Engineer: The target is a SAM-dependent methyltransferase from the Patescibacteria group, and the binder is a nanobody, each numbered sequentially along its chain.

Target: MTTSNLLKHTSHNPLQQLLIRNYYQRLIALLKKLPVVSILDAGCGEGFTLNRLRSERIGKQLSGIDNSTAALKLAIKIHPRFHYTAGNIYKLPYPAGKFDLVICTEVLEHLQYPVTAVNEVKRVSQKYCLFSVPHEPWFRLVNFFRGKYISTWGNHPEHIQHWSKMSFSRLISQTGLKLIAEITAFPWLIILAKKNHSN

Starting nanobody: QVQLVESGGGLVQAGGSLRLSCAASGSISNWVVNGWYRQAPGKQRELVAAIFSGGNTLYADSVKGRFTISRDNAKNTVYLQMNSLKPGDTAVYYCNLILLRGKPLQQYWGQGTQVTVSS

The two are predicted to dock like this:
């Protein structure tokens, strides 16, 4: 039986808790210094990241958007204090610059057009964007040495995008965002970026 | 879907050894950590040992130096070599596997295997 995102965040498994705690500690360390008021979590799921931001006093106006009505129903029930919207990351229903910070975690690896999504996140952000994806370095090493195992080795059935540190950095920077921080929070990669507005 | 099947439990005299195995079947990719937990009667389930996909290991203080965790990645099977067993090691031992699957980390548990150490 697979566990849902809700069960992950309420689990008493100490190893899972260690990984999730480390992820959020590193995420929070990047964000707590930013002078941000309005925050969008693009792909918010059940709202656990939004709730963690609130508890750490990061931002004041916290909003979430997700394409899963089932996840949003749970989010409203479990974390009712935030503004939730159903929507599509390829066409966010907000004007440019609506939010001081846009967070997009654990979304890009599921997308056919991740550059389009990064551009939409960039568009609706006033200044900052944060992205995270799973880190898959073992898949690259095996495929490099054994080409004929590419399709059956290291692939996750639900992941259609696979990211190393360099390819993830390249994905984000090719949209014109300036990378402020690039870190690993095993097993995730995190990038904090800002809009490059020198003009 | 993933299924975990433990084996290797049983009755052993104090000072003896057992080797537990846990074979994972189903769609296994991007595993993060594979571990062993135990639960003695009247006690809470506790972590015994874990192996991470990067190769690092973690052990409870009570088993350090006596137990060794290892994994055969090709067979998706984790092992726990248990040496110098004590009556206090008597418990049901559970296999746990954490994967990157879908959006969140997902975890799976085996049904457990009994280890009984007689004095």
């Amino acid at each position: 039986m697979t566990t849902s995102n809700l069960l992950k965040h309420t689990s008493h498994n100490p190893l899972q808790q260690l990984l999730i705690r480390n992820y959020y500690q590193r995420l929070i360390a990047l964000l707590k210094k930013l002078p941000v008021v309005s925050i969008l979590d693009a792909g918010c799921g059940e709202g656990f990241t939004l709730n963690r931001l609130r508890s750490e006093r990061i931002g004041k106006q916290l909003s979430g958007i997700d394409n899963s009505t089932a996840a949003l129903k749970l989010a409203i029930k479990i974390h009712p204090r935030f503004h939730y919207t159903a929507g599509n990351i390829y066409k966010l229903p907000y004007p440019a610059g609506k939010f001081d910070l846009v967070i997009c975690t654990e979304v890009l690896e599921h997308l056919q057009y991740p550059v389009t999504a990064v551009n939409e996140v960039k568009r609706v952000s006033q200044k900052y964007c944060l992205f995270s994806v799973p880190h898959e370095p073992w898949f690259r090493l095996v495929n490099f040495f054994r080409g004929k195992y590419i399709s059956t080795w290291g692939n996750h059935p639900e992941h259609i995008q696979h990211w190393s540190k360099m390819s993830f950095s390249r994905l984000i920077s090719q949209t014109g965002l300036k990378l402020i921080a690039e870190i690993t929070a095993f097993p995730w990669l995190i990038i904090l970026a800002k809009k490059n507005h020198s003009n | 879907q993933v299924q975990l099947v433990e084996s290797g439990g049983g009755l052993v005299q104090a000072g003896g050894s057992l080797r537990l195995s846990c074979a994972a079947s189903g769609s296994i990719s991007n595993w993060v950590v594979n571990g062993w937990y135990r639960q003695a009667p009247g006690k809470q389930r506790e972590l015994v040992a874990a192996i991470f996909s990067g190769g690092n290991t973690l052990y409870a203080d009570s088993v350090k130096g006596r137990f060794t965790i290892s994994r055969d990645n090709a067979k998706n099977t984790v092992y726990l070599q248990m040496n110098s067993l004590k009556p206090g090691d008597t418990a049901v031992y559970y296999c746990n596997l954490i994967l990157l699957r879908g959006k969140p980390l997902q975890q799976y548990w085996g049904q457990g295997t009994q280890v009984t150490v007689s004095s």

Analyst: All structures and binding effects here come from computation rather than measurement.

Engineer: The first round pairs Q106L with Q107Y in the binder's CDR3. True or false: they boost affinity.

Analyst: False; predicted affinity falls sharply. Binder Gln106 has no lasting contact, but Gln107 hydrogen-bonds to the target's Ser11, Asn13 and Gln16. The variant has no reliable binding mode. Losing those bonds is a plausible cause, though this round cannot separate the edits.

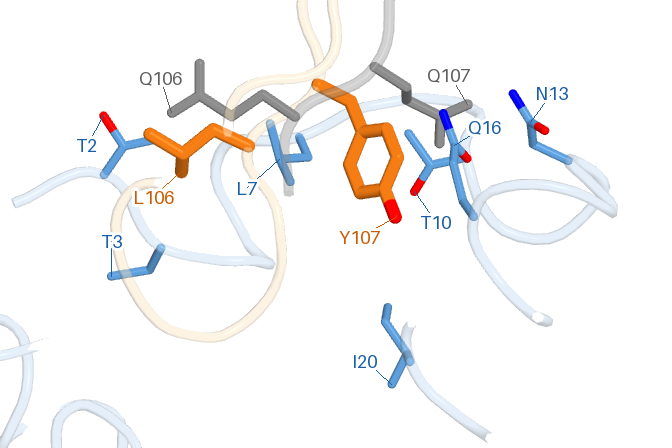
Q106L and Q107Y near target Asn13, Gln16 and Ile20, with old side chains gray, new ones orange and target residues blue. Dashes in these pictures mark polar contacts in a single prediction; the text counts only contacts that most of the models share.

Engineer: Is Q107Y alone bad news for binding?

Analyst: Yes, very bad news in the prediction. Again no convincing complex forms, so this edit is enough to do the damage. Tyrosine's bulky ring probably cannot reproduce glutamine's hydrogen bonds in that polar patch. The starting design remains the parent.

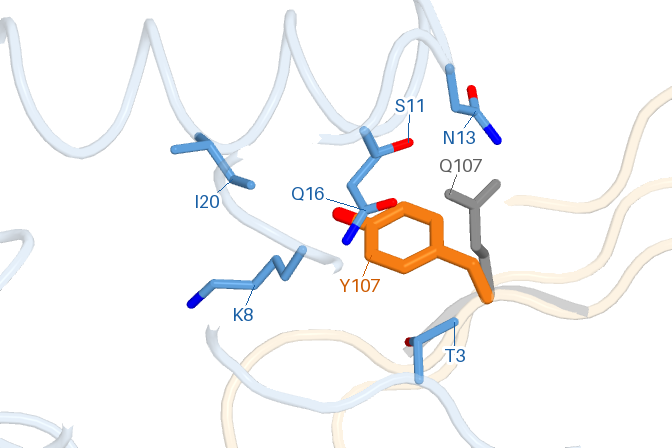
Q107Y laid onto the parent's pose, near target Ser11, Asn13 and Gln16.

Engineer: Does S29T, in CDR1, leave binding intact?

Analyst: Yes, predicted binding is essentially untouched. Binder Ser29 rests against target His156, while threonine keeps no regular contact and the pose shifts. That contact seems dispensable, and the parent keeps serine.

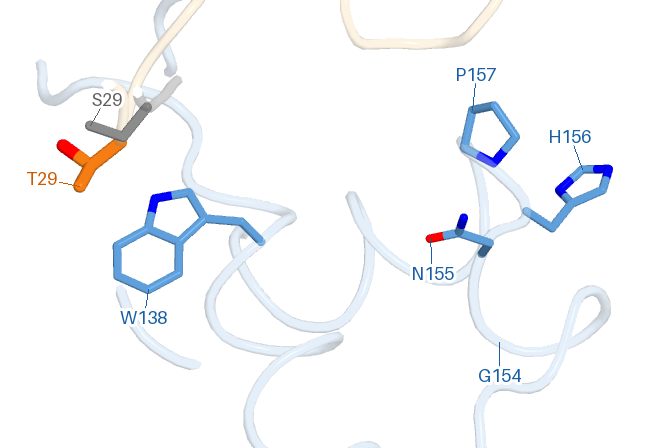
S29T beside target Asn155, His156 and Pro157.

Engineer: Does F52S, in CDR2, hurt binding?

Analyst: Yes, it is predicted to hurt badly. Binder Phe52 lies against Phe186 in a target loop, and with serine the nanobody finds no dependable placement. A small polar side chain presumably cannot replace that hydrophobic contact between rings.

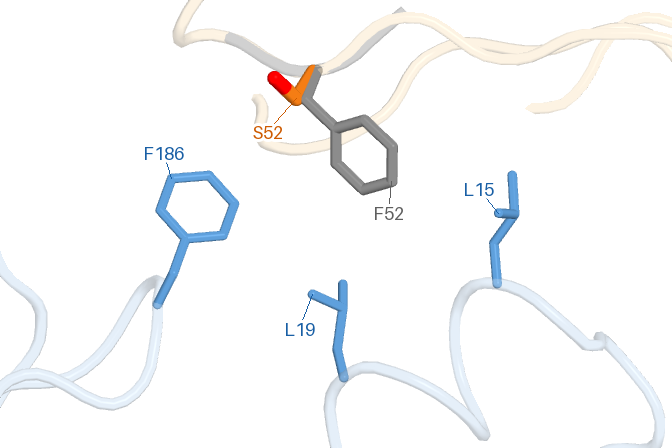
F52S laid onto the parent's pose, near target Leu15, Leu19 and Phe186.

Engineer: Does L105Y, in CDR3, make the association less stable?

Analyst: Yes, the modelled association becomes far less stable. Binder Leu105 nestles among target Gln16, Leu19, Ile20 and Trp188, and its backbone hydrogen-bonds to Gln16. Tyrosine yields no trustworthy pose, perhaps because its long, rigid side chain fits this largely hydrophobic space poorly.

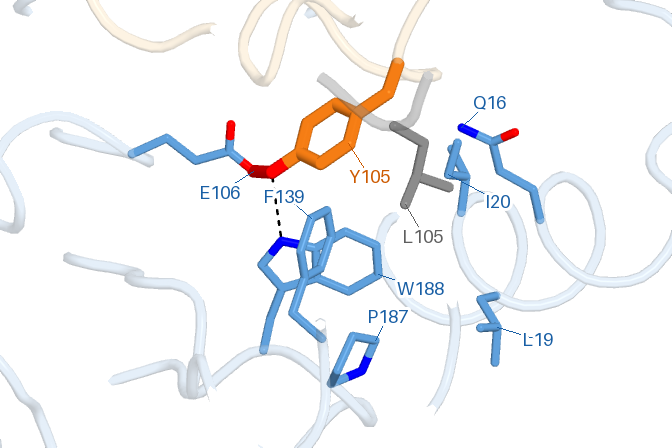
L105Y with target Gln16, Leu19, Ile20 and Trp188.

Engineer: True or false: G54N, in CDR2, boosts affinity.

Analyst: True, predicted affinity goes up. Binder Gly54 has no consistent contact, whereas asparagine reaches target Phe186. Covering more of that ring may help, although the pose also shifts and the binder's framework Trp109 leaves target Asn13. This variant becomes the parent.

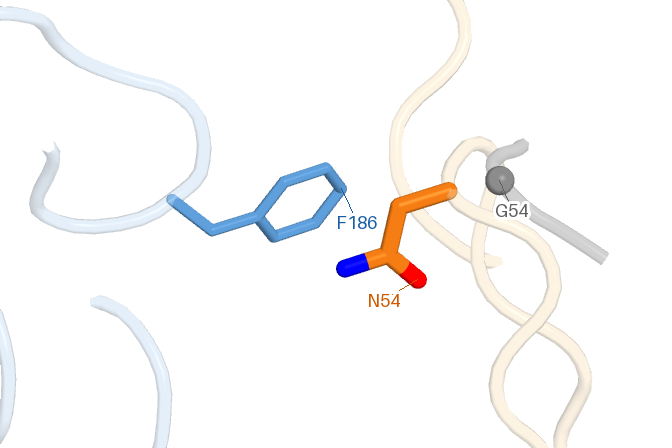
G54N next to target Phe186.

Engineer: Is L105I bad news for binding?

Analyst: Yes, the predicted loss is large. In this parent, Leu105 contacts target Gln16, Leu19 and Trp188. Isoleucine keeps Trp188 and makes a backbone hydrogen bond to Gln16, but trades Leu19 for Ile20. The pose moves: binder Trp31 and Arg101 find new partners, while Val32 loses target Leu19, Phe186 and Pro187. Taken with the tyrosine result, this suggests that leucine's shape matters, beyond its hydrophobicity.

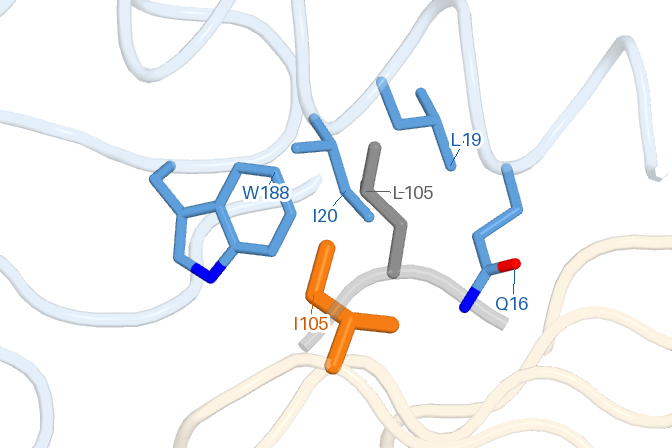
L105I among target Gln16, Leu19, Ile20 and Trp188.

Engineer: Do K103F and P104L together, in CDR3, leave binding intact?

Analyst: Yes, and they are predicted to improve it. Binder Lys103 hydrogen-bonds to target Thr105 and leans on Glu106. Phenylalanine settles among target Tyr23, Glu106, Glu109, Ser132, Val133, Pro134 and Trp188, with a backbone hydrogen bond to Trp188. Binder Pro104 only grazes target Asn5 and Gln16, while leucine meets Ser4. Burying an aromatic ring is an appealing explanation, but neither edit appears alone, so the credit belongs to the pair. Both carry forward.

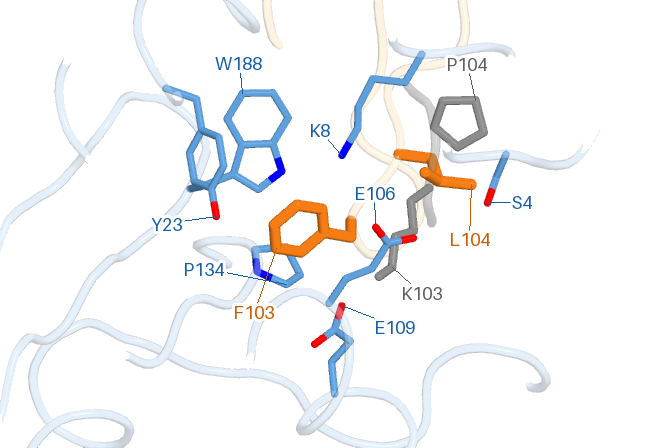
K103F and P104L, with the old binder laid onto the new pose, near target Ser4, Tyr23, Glu106, Pro134 and Trp188.

Engineer: Does Q107D hurt binding?

Analyst: No, it is predicted to help. Aspartate keeps this parent's hydrogen bonds to target Asn13 and Gln16, although glutamine's additional close fit against Asn13 goes, and binder Val32 loses target Leu19. The contacts don't explain the gain. Unlike tyrosine, a compact carboxylate may simply be a good acceptor for those amides. Asp107 joins the parent.

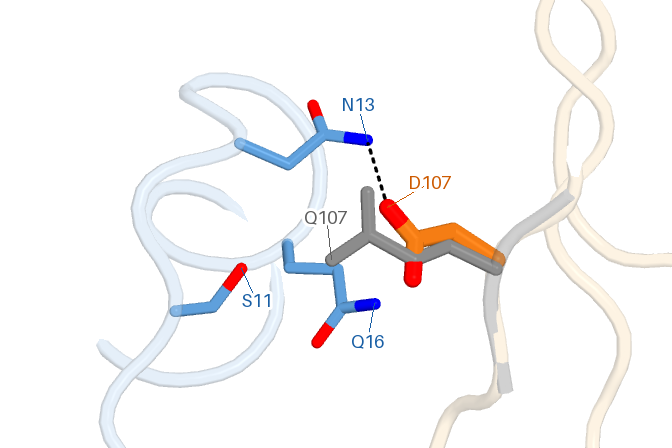
Q107D facing target Ser11, Asn13 and Gln16.

Engineer: Does N54I make the association less stable?

Analyst: No, computed stability is about the same. Isoleucine sits against target Phe186 just as asparagine does, which suggests that reaching the ring matters more than polarity. The parent keeps Asn54.

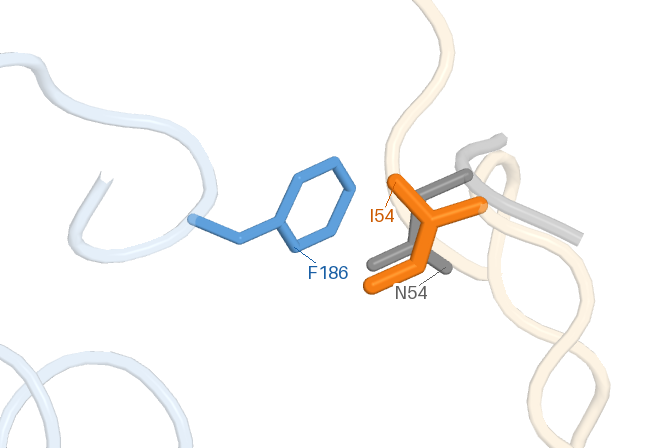
N54I next to target Phe186.

Engineer: True or false: G102T, in CDR3, boosts affinity.

Analyst: False; predicted affinity goes down. Binder Gly102 only brushes target Pro134 and His159. Threonine reaches target His110, but the neighboring binder Phe103 loses target Leu6, a contact it has in the current parent. Glycine's small size or backbone freedom may help seat that ring.

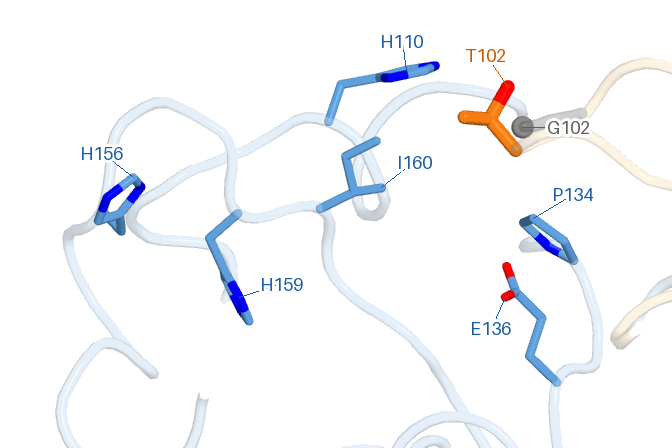
G102T near target His110, Pro134 and His159.

Engineer: Is S53D in CDR2, combined with D107K, bad news for binding?

Analyst: Yes, very bad news by prediction. Binder Ser53 hardly meets target Phe186, while Asp107 hydrogen-bonds to Asn13 and Gln16. The variant has no credible docked arrangement. Lysine's side chain cannot accept hydrogen bonds, and aspartate puts a charge near a hydrophobic ring, so either edit could be responsible.

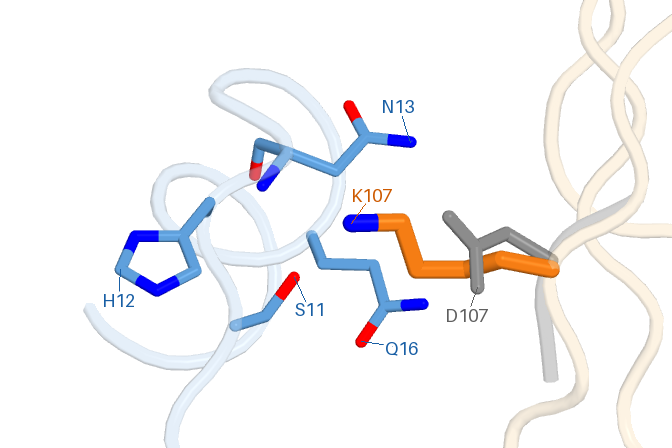
D107K laid onto the parent's pose, near target Ser11, Asn13 and Gln16.

Engineer: Does G102Q leave binding intact?

Analyst: No, it impairs predicted binding. Like threonine, glutamine replaces glycine's faint contacts with one to target His110, and now binder Phe103 loses target Leu6, Tyr23 and Ser132. Both side chains appear to unsettle their neighbor, so Gly102 stays.

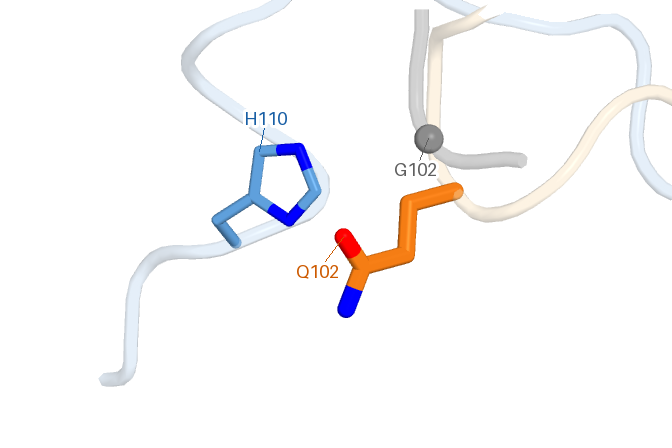
G102Q near target His110, with the old binder laid onto the new pose.

Engineer: Does L58I, in CDR2, hurt binding?

Analyst: No, predicted binding is essentially unchanged. Both side chains merely skim target Leu15 and Leu18, so branching probably matters little at this edge. The parent retains Leu58.

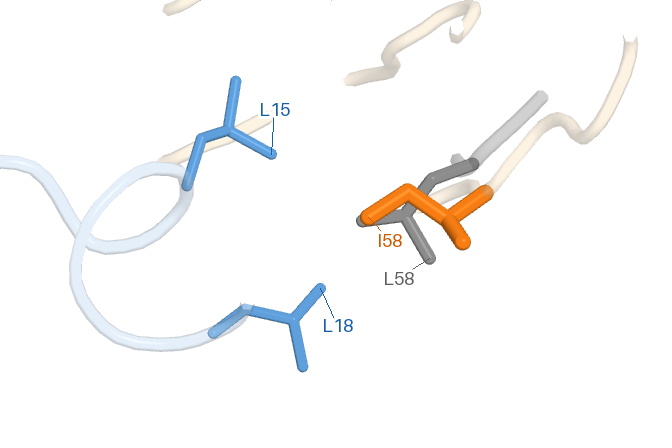
L58I near target Leu15 and Leu18.

Engineer: Does L100W, in CDR3, make the association less stable?

Analyst: Yes, it is predicted to be less stable. Tryptophan keeps leucine's contacts with target Pro134, Pro187 and Trp188, and binder Tyr37 gains a hydrogen bond to the backbone of target Leu15. However, binder Phe103 gives up target Leu6, Tyr23 and Glu106 while picking up His110. The larger side chain may crowd it out of place.

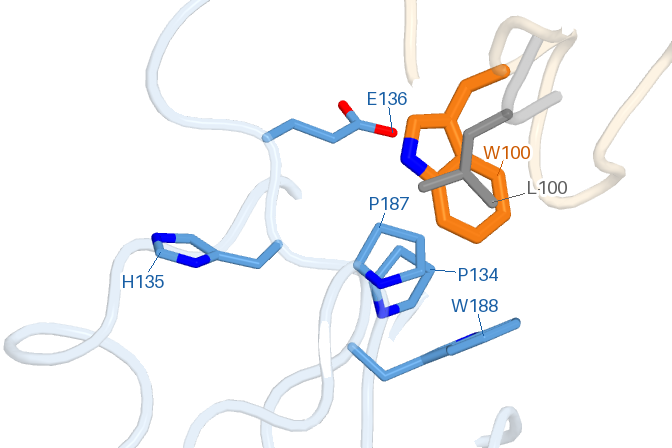
L100W against target Pro134, Pro187 and Trp188.

Engineer: True or false: L100F boosts affinity.

Analyst: False; computed affinity drops. Phenylalanine also preserves leucine's contacts, with the same Tyr37 bond and the same Phe103 rearrangement as tryptophan. Binder Val32 regains target Leu19, apparently without making up the loss. Even this smaller ring seems too bulky.

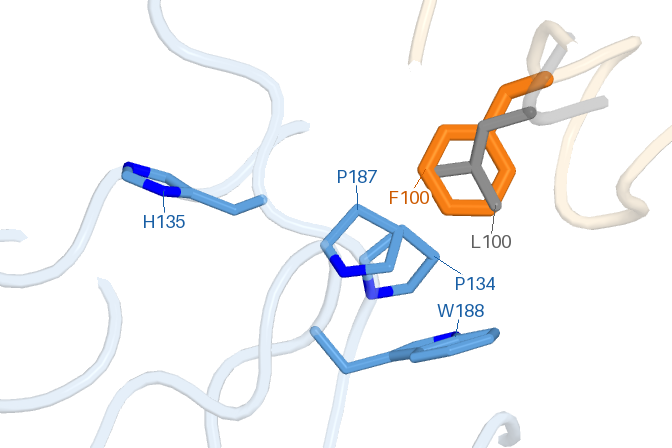
L100F against target Pro134, Pro187 and Trp188.

Engineer: Is L100Y bad news for binding?

Analyst: Yes, predicted binding is much weaker. Tyrosine keeps target Pro134 and Pro187 and hydrogen-bonds to the Pro187 backbone, but loses Trp188. Binder Phe103 again picks up target His110, this time leaving Leu6, Tyr23 and Ser132. Every aromatic tried here disturbs Phe103, and losing Trp188 may explain tyrosine's extra cost. Leu100 stays.

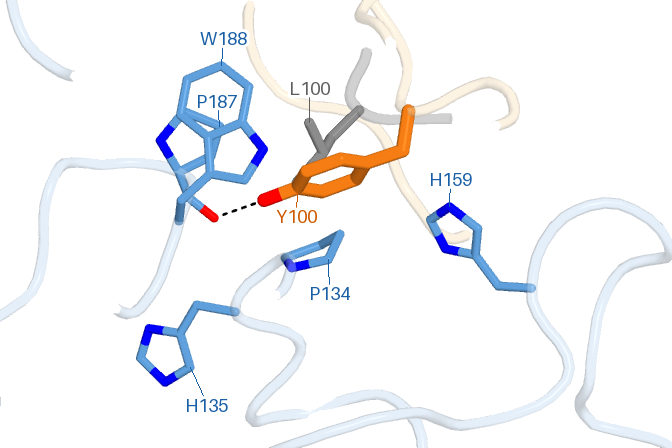
L100Y near target Pro134, Pro187 and Trp188.

Engineer: Does L104F leave binding intact?

Analyst: Yes, it is essentially untouched in the prediction. Binder Leu104 contacts target Ser4 and Leu6, while phenylalanine keeps Leu6 and exchanges Ser4 for Glu106. There seems to be room for either hydrophobic shape, and the parent stands.

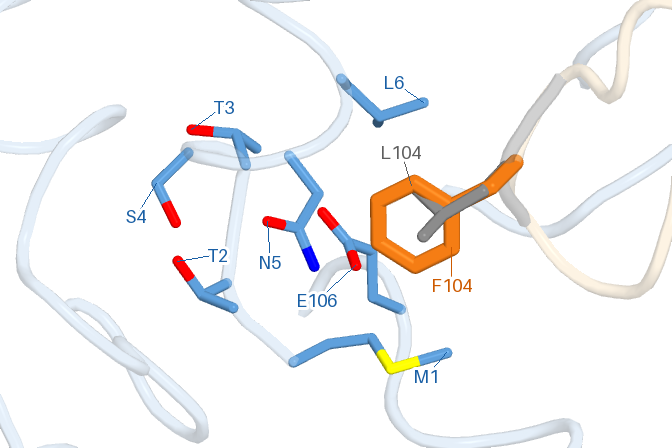
L104F near target Ser4, Leu6 and Glu106.

Engineer: Which design is best overall?

Analyst: The one carrying G54N, K103F, P104L and Q107D. It is predicted to bind far better than the start, with a confidently modelled interface.

Final nanobody: QVQLVESGGGLVQAGGSLRLSCAASGSISNWVVNGWYRQAPGKQRELVAAIFSNGNTLYADSVKGRFTISRDNAKNTVYLQMNSLKPGDTAVYYCNLILLRGFLLQDYWGQGTQVTVSS

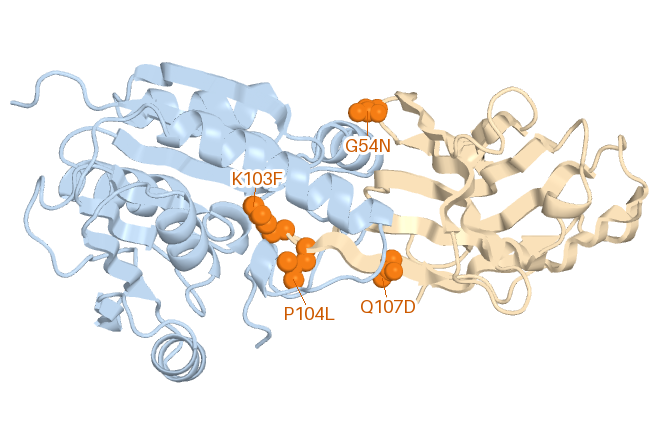
The whole final complex, with the target pale blue, the binder pale orange and side chains that differ from the start as orange spheres.

Engineer: What does this target want from a binder?

Analyst: The predictions favor a closely fitted hydrophobic CDR3 around target Trp188. That means leucine at binder positions 100 and 105, with glycine at 102. Phe103, introduced together with Leu104, fills the space by target Tyr23, Pro134 and Trp188, and position 104 accepts phenylalanine too.

They also favor covering target Phe186 with binder Phe52 and either asparagine or isoleucine at 54. Target Asn13 and Gln16 suit a compact hydrogen-bond acceptor at binder 107, with aspartate ahead of glutamine. In the final model, binder Tyr37 and Asn96 also hydrogen-bond to Asn13, while Val33, Leu47, Ala50 and Ile98 surround target Leu15, though no round tests those positions.

The predictions argue against aromatics at binder 100, threonine or glutamine at 102, tyrosine or isoleucine at 105, tyrosine at 107, serine at 52, and the S53D and D107K pair. Conservative swaps at 29 and 58 make little difference. A new contact appears to offer little here if it unseats Phe103.